A minibinder against ribosomal protein eL18

The starting design was a 92-residue minibinder, modelled with its first and third helices against a largely helical face of the large ribosomal subunit protein eL18 from a Candidatus Helarchaeota archaeon.

Target sequence: MANTVKTTDPRRRRLIRALHKTKRRIWKTVSEFLNKSRSNRIVVNIGKIDVFSENNDIVLIPGKVLSSGELSRSVTIAAFSCSKKARKKILKAGGEFLRIEELLVRNPAGSKVKLLT

Starting binder sequence: VAESKLSAEERRALRELLEAIRELVEFFRLLFPGAPDMAEEVRELERATAEIEARKAFTPEDFEAEIRELRQLARRLRRKIVAYFDDDDDDD

The predicted pose of the binder on its target:
């Protein structure tokens, strides 16, 4: 049974394949989430990130970050995409937004990363 | 100009940096198997790491300069890898 990438988005396809090639469980898990059908893709609002994070955490969202809620913590957030409003809230709280591939090259081992879905 | 052995903190920081660089180079090789002899950034990183690993003592200025250079080289390689995902050169 073939392991098939299900999206035509070139960036998503390359990222799914790259993450799958790693030997790390966290990156393979992210790859599987990114390869889900559109109706099953992960969407997380800022408010949920605030509840589940602490200052200086690295939080990985294997999908899209939207702007609902407030963020009071200085958090590094990595995701496939992020709305403009959500990015502004992250920066205002003193945090940082990264694309998943940017976190991957900074930390290929995936250590000390909180996966939030 | 006096050289000295690295402190315990400096040795730990260097060891962590070198491990991060090793992991980055391994990841680059996974993405580009069969590429001729790595990108220039990888060659520079491997050369710089070998030089700092062979060195027994540093002036404080030389140590800081070597660390800064390694970080700059790693940053350039990271940018190259991230650019791979942007689709601009897909057909090249």
């Amino acid at each position: 049974m073939a392991n098939t990438v299900k999206t035509t988005d070139p960036r998503r396809r390359r990222l799914i394949r790259a993450l799958h090639k790693t030997k790390r469980r966290i990156w393979k898990t992210v790859s599987e989430f990114l390869n889900k059908s559109r109706s099953n893709r992960i969407v997380v609002n800022i408010g949920k990130i605030d509840v589940f994070s602490e200052n200086n955490d690295i939080v990985l969202i294997p999908g899209k970050v939207l702007s609902s809620g407030e963020l009071s913590r200085s958090v590094t957030i990595a995701a496939f995409s992020c709305s403009k409003k959500a990015r502004k809230k992250i920066l205002k709280a003193g945090g940082e937004f990264l694309r998943i591939e940017e976190l991957l090259v900074r930390n290929p081992a995936g250590s000390k990363v909180k996966l939030l879905t | 100009v006096a050289e000295s052995k690295l402190s315990a903190e400096e040795r730990r920081a260097l060891r962590e940096l070198l491990e991060a660089i090793r992991e980055l180079v391994e990841f680059f090789r996974l993405l580009f198997p069969g590429a001729p002899d790595m990108a220039e950034e990888v060659r520079e990183l491997e050369r710089a790491t070998a030089e700092i690993e062979a060195r027994k003592a540093f002036t404080p200025e030389d140590f800081e300069a070597e660390i800064r250079e390694l970080r700059q080289l790693a940053r350039r390689l990271r940018r190259k890898i991230v650019a791979y995902f942007d689709d601009d050169d897909d057909d090249d």

Binder helix 1 lay over target A18, T22, L104, V105 and P108. Helix 3 ran from target V105 and R106 toward R14, where the binder's acidic tail began. All structures and binding effects here were computed, and would need experiments to confirm them. Each mutant was built from, and compared with, the best design so far, called the parent.

V82E changed a helix 3 valine that sat against target E101, E102 and V105. The mutant's predicted binding was far weaker than the parent's, and it could not be placed reliably on the target. A carboxylate here would probably be repelled by the neighbouring glutamates, besides being a poor partner for V105.

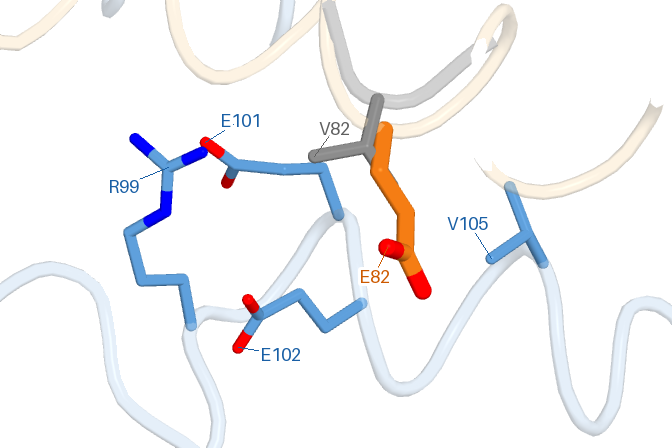
V82E overlaid on the parent's pose near target R99, E101, E102 and V105, with the old side chain gray, the new one orange and target residues blue. The close-ups each come from a single predicted structure, whose polar contacts are dashed; the text counts only contacts that most of the models share.

Y84D replaced a helix 3 tyrosine that leaned on target R14 and hydrogen-bonded to it through the backbone. With this substitution, binding was expected to weaken greatly, and no dependable binding mode emerged. Although aspartate can pair with arginine, it lacks the broad ring surface that probably mattered here.

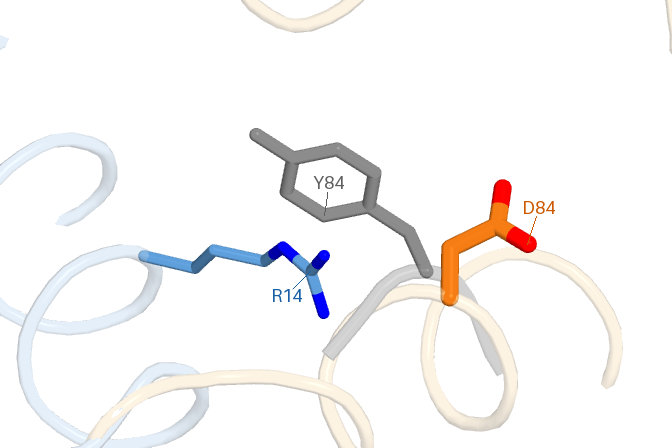
Y84D overlaid on the parent's pose beside target R14.

D87R reversed the charge of a tail residue that formed a salt bridge with target R14. The predicted consequence was stronger binding, and the mutant became the parent. R87 and binder D88 both made backbone hydrogen bonds to R14, while binder D89 touched target P10 and formed a salt bridge with R13. Interrupting the run of aspartates may have let the tail settle into an arrangement worth more than the original ion pair.

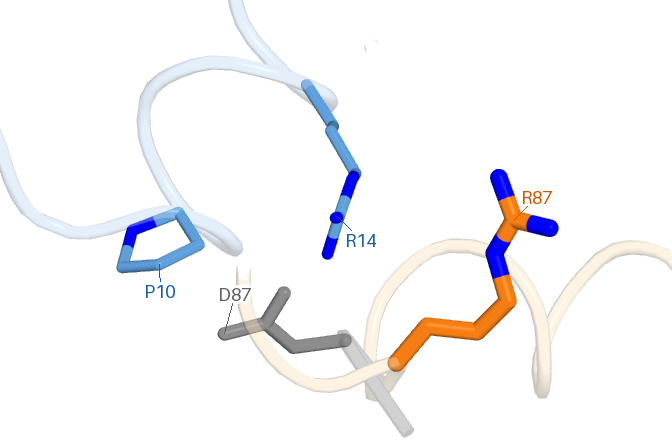
D87R with target P10 and R14.

F27Y added a hydroxyl to a helix 1 ring that, in this parent, touched target T22, L104 and P108. It left the binder's modelled hold looser. Y27 kept T22 and P108 and hydrogen-bonded to target R24, but lost L104. The new polar bond apparently did not repay the lost nonpolar contact.

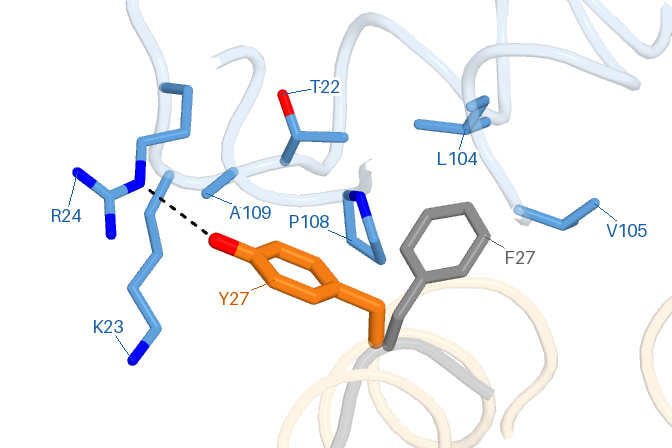
F27Y with target T22, R24, L104 and P108.

V82W put a large aromatic side chain in place of the valine that met target E101, E102 and V105. The computed result was much weaker binding, with no trustworthy placement. Since glutamate had also fared badly, the site probably had room only for something compact, and may have needed it to be nonpolar too.

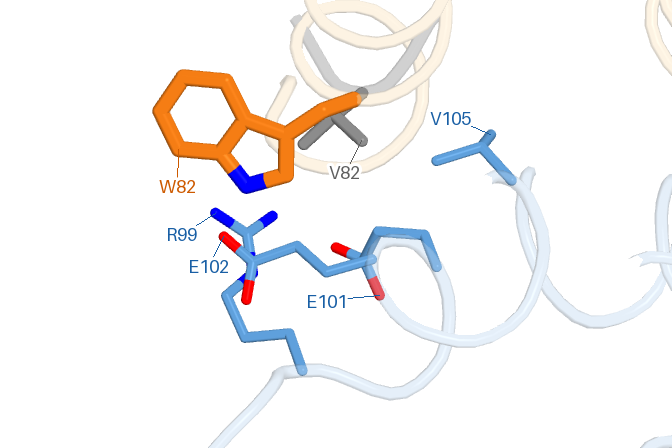
V82W overlaid on the parent's pose near target E101, E102 and V105.

F27W enlarged the ring that rested on target T22, L104 and P108. This mutant was predicted to bind more weakly than the parent. W27 touched L104, V105 and P108 but no longer T22. Together with the tyrosine result, this suggested that side chains larger than phenylalanine fitted poorly.

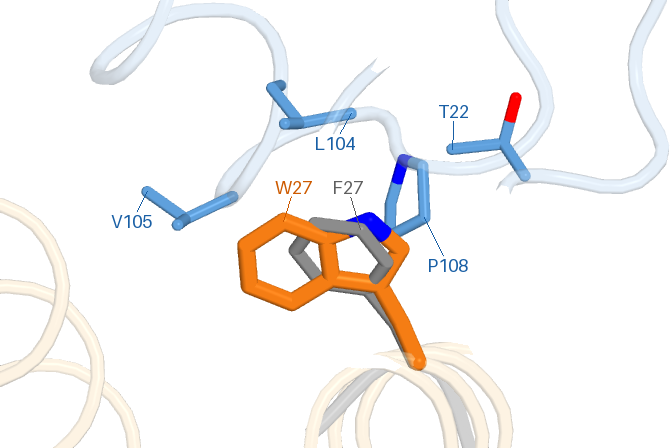
F27W with target T22, L104, V105 and P108.

I81F exchanged a helix 3 isoleucine in contact with target V105 for a ring. The binder's grip was expected to weaken as a result. F81 reached target E101 and L104 as well as V105, but binder V82 lost V105, D88 lost its hydrogen bond to R14, and D89 left P10. The extra bulk seemed to gain local contact by displacing the rest of the helix and the tail.

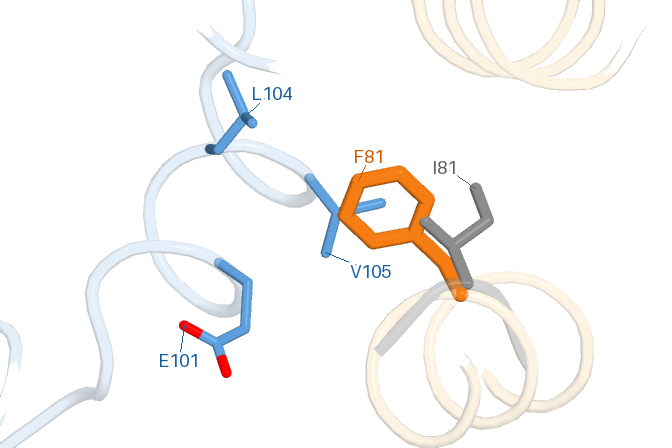
I81F with target E101, L104 and V105.

E19Q and A20N together changed helix 1 residues that had no steady contact with the target. Their predicted effect was strengthened binding, and both were carried forward. Q19 still made no lasting contact, whereas N20 hydrogen-bonded to the backbone of target R106, and binder E23 gained contact with P108. The new hydrogen bond was a plausible cause, but neither substitution was tried alone, and removing the charge at 19 may also have contributed.

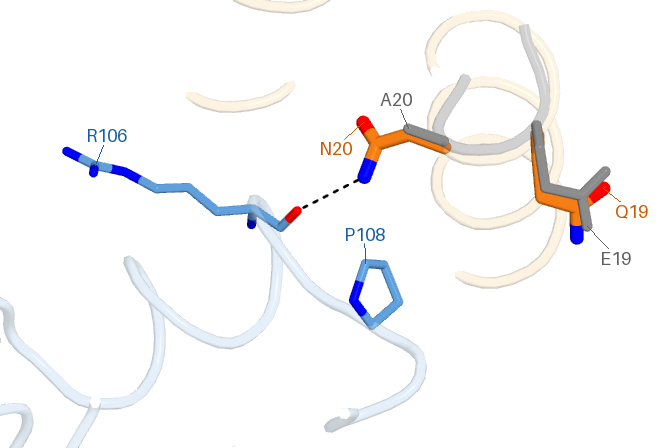
E19Q and A20N with target R106 and P108.

E23R reversed the charge of the helix 1 residue lying against target P108. It loosened the binder's predicted hold. R23 touched target A109 instead and binder F27 picked up V105, but N20 lost its hydrogen bond to R106. The longer, positive side chain may have shifted this part of the helix away from that bond.

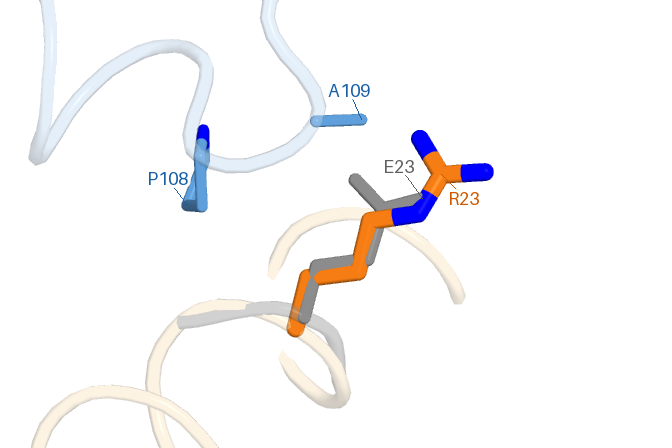
E23R with target P108 and A109.

R78W replaced a helix 3 arginine that lay along target V105 and R106 and hydrogen-bonded to the V105 backbone. Computed binding was far weaker, and the mutant's position on the target was uncertain. A flexible arginine can offer hydrogen bonds to exposed carbonyls at the end of a helix, a role the rigid indole probably could not fill.

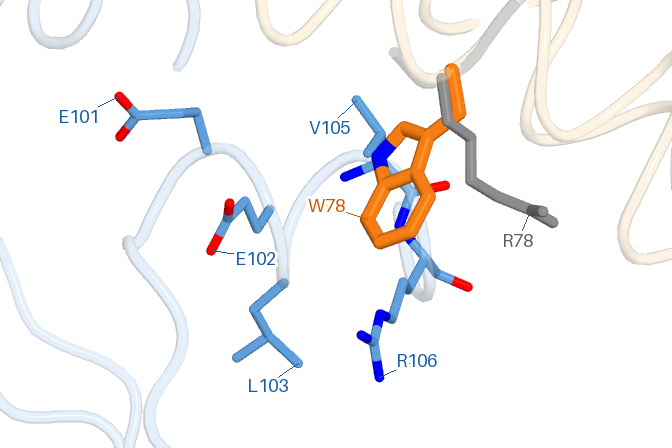
R78W overlaid on the parent's pose near target V105 and R106.

L31A shortened a helix 1 leucine that touched target A18. The mutant's modelled binding was stronger than the parent's, so it became the new parent. A31 still touched A18, while binder L24 gained target P108 and binder L30 gained K23, although a salt bridge between binder D92 and target R17 disappeared. The smaller side chain probably allowed helix 1 to sit closer.

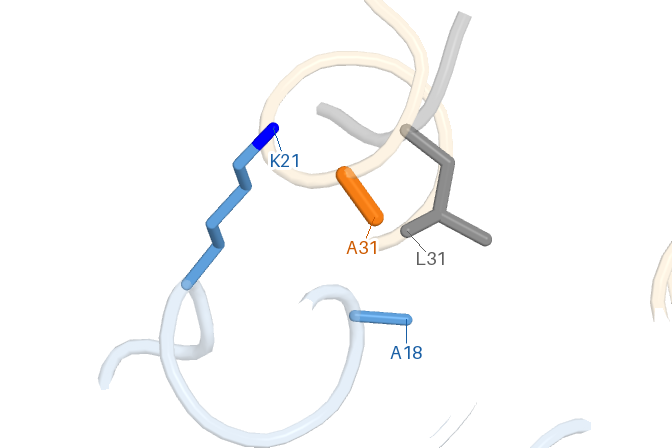
L31A with target A18 and K21.

L24K placed a charge on a helix 1 position that contacted target V105 and P108. With lysine there, binding was expected to weaken sharply, and no reliable complex was obtained. Burying a charged amine against this nonpolar patch would likely be costly.

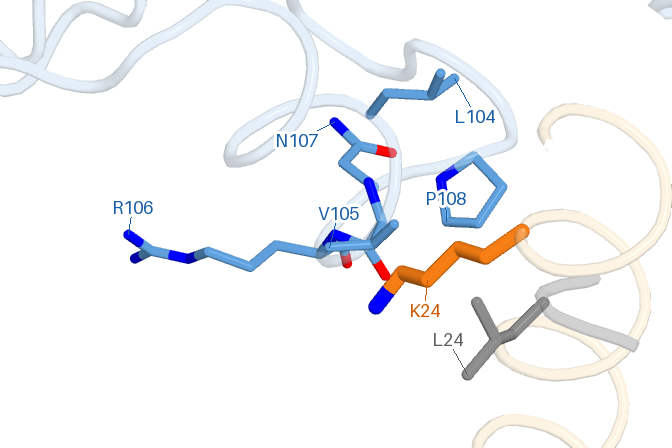
L24K overlaid on the parent's pose near target V105 and P108.

L30D swapped a helix 1 leucine resting on target K23 for an acid. The predicted consequence was roughly preserved binding, and the parent was retained. D30 kept the contact and added a salt bridge with K23. An exposed ion pair competes with water, so it may have done little more than offset the smaller nonpolar surface.

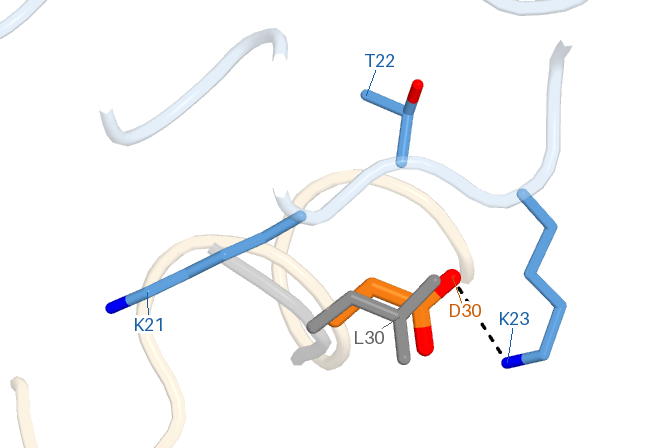
L30D with target K21, T22 and K23.

Y84W and F85Y altered adjacent rings on helix 3. Y84 had contacted target R14, including through a backbone hydrogen bond, and F85 had nestled among R14, L15, A18 and E101. The pair left the predicted hold far looser, with no well-defined binding mode. The larger ring at 84 or a buried hydroxyl at 85 could have spoiled the fit, but their effects could not be separated.

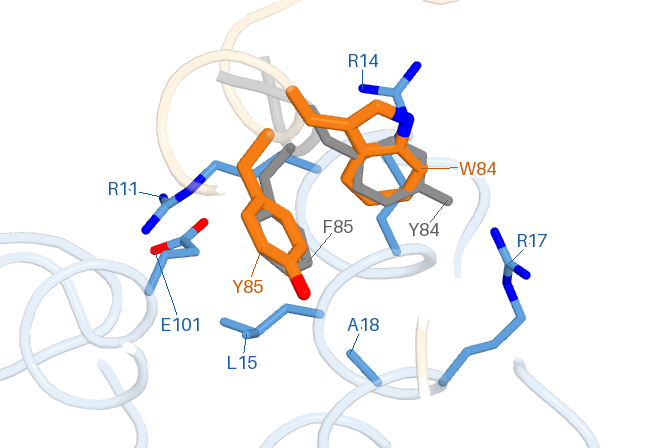
Y84W and F85Y with target R14, L15, A18 and E101.

E16D shortened an acidic helix 1 residue with no steady target contact. Computed binding was essentially unaltered, and the substitution was not kept. D16 likewise stayed clear of the target, so little change was to be expected when the charge remained the same.

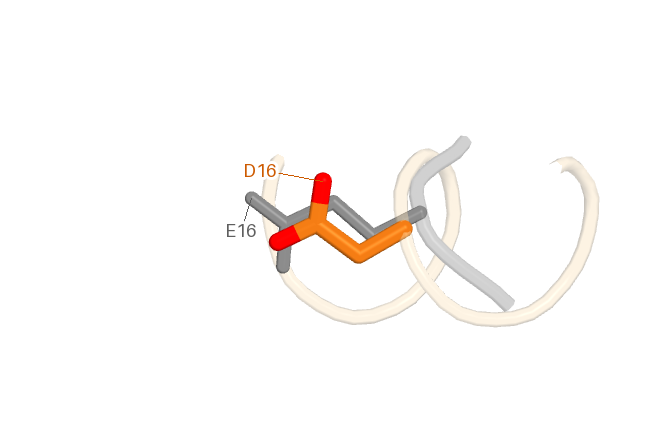
E16D, with no target residue close enough to be drawn.

F27L removed the ring that by now touched target A18, T22 and L104. The mutant's predicted binding was on par with that of the parent, which stayed in place. L27 contacted L104, V105 and P108, while binder L24 lost P108. Aromaticity thus seemed dispensable here, provided the side chain was nonpolar and no larger than phenylalanine.

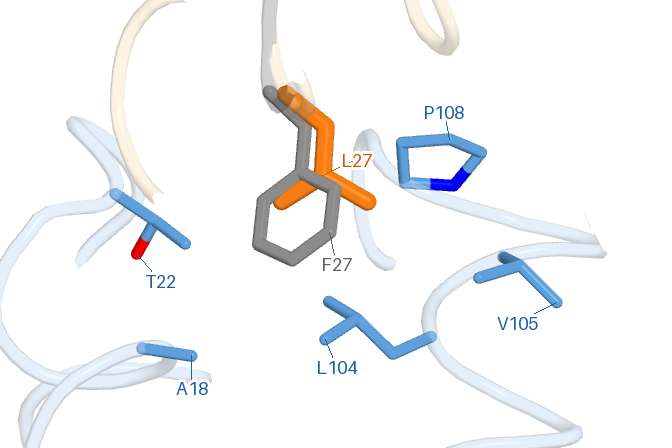
F27L with target A18, T22, L104, V105 and P108.

The best design overall carried E19Q, A20N, L31A and D87R. It was predicted to bind far better than the starting design, and its interface was modelled with confidence.

Final binder sequence: VAESKLSAEERRALRELLQNIRELVEFFRLAFPGAPDMAEEVRELERATAEIEARKAFTPEDFEAEIRELRQLARRLRRKIVAYFDRDDDDD

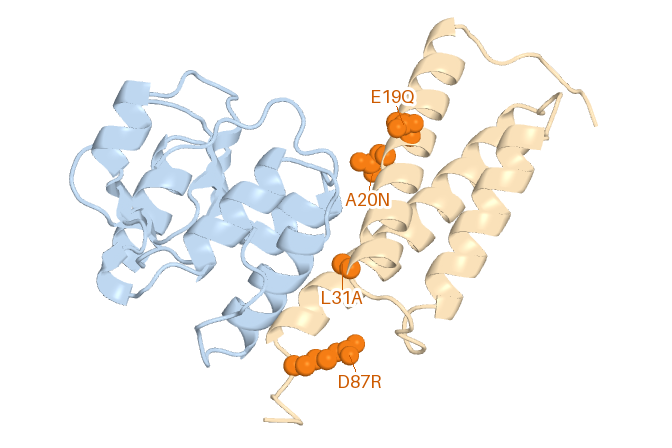
The whole final complex, with the target pale blue, the binder pale orange and side chains that differ from the start as orange spheres.

The predictions favored a closely fitted nonpolar centre over target L104, V105 and P108. On the binder this meant leucine at 24, phenylalanine or leucine at 27, isoleucine at 81 and a compact valine at 82, with a small alanine at 31 facing target A18. Y84 and F85 covered the region around target R14 and L15 and were best left as they were, although F85 was never changed alone.

Around that centre, the predictions favored hydrogen bonds to the target backbone, from R78 to V105 and from N20, introduced with Q19, to R106. They preferred glutamate to arginine at binder 23, and arginine to aspartate at 87, with the tail lying along target P10, R13 and R14. Binder positions 16 and 30 tolerated aspartate without a clear gain. The changes to avoid were charges at 24 or 82, an acid at 84, and bulkier rings at 27, 78, 81 or 82.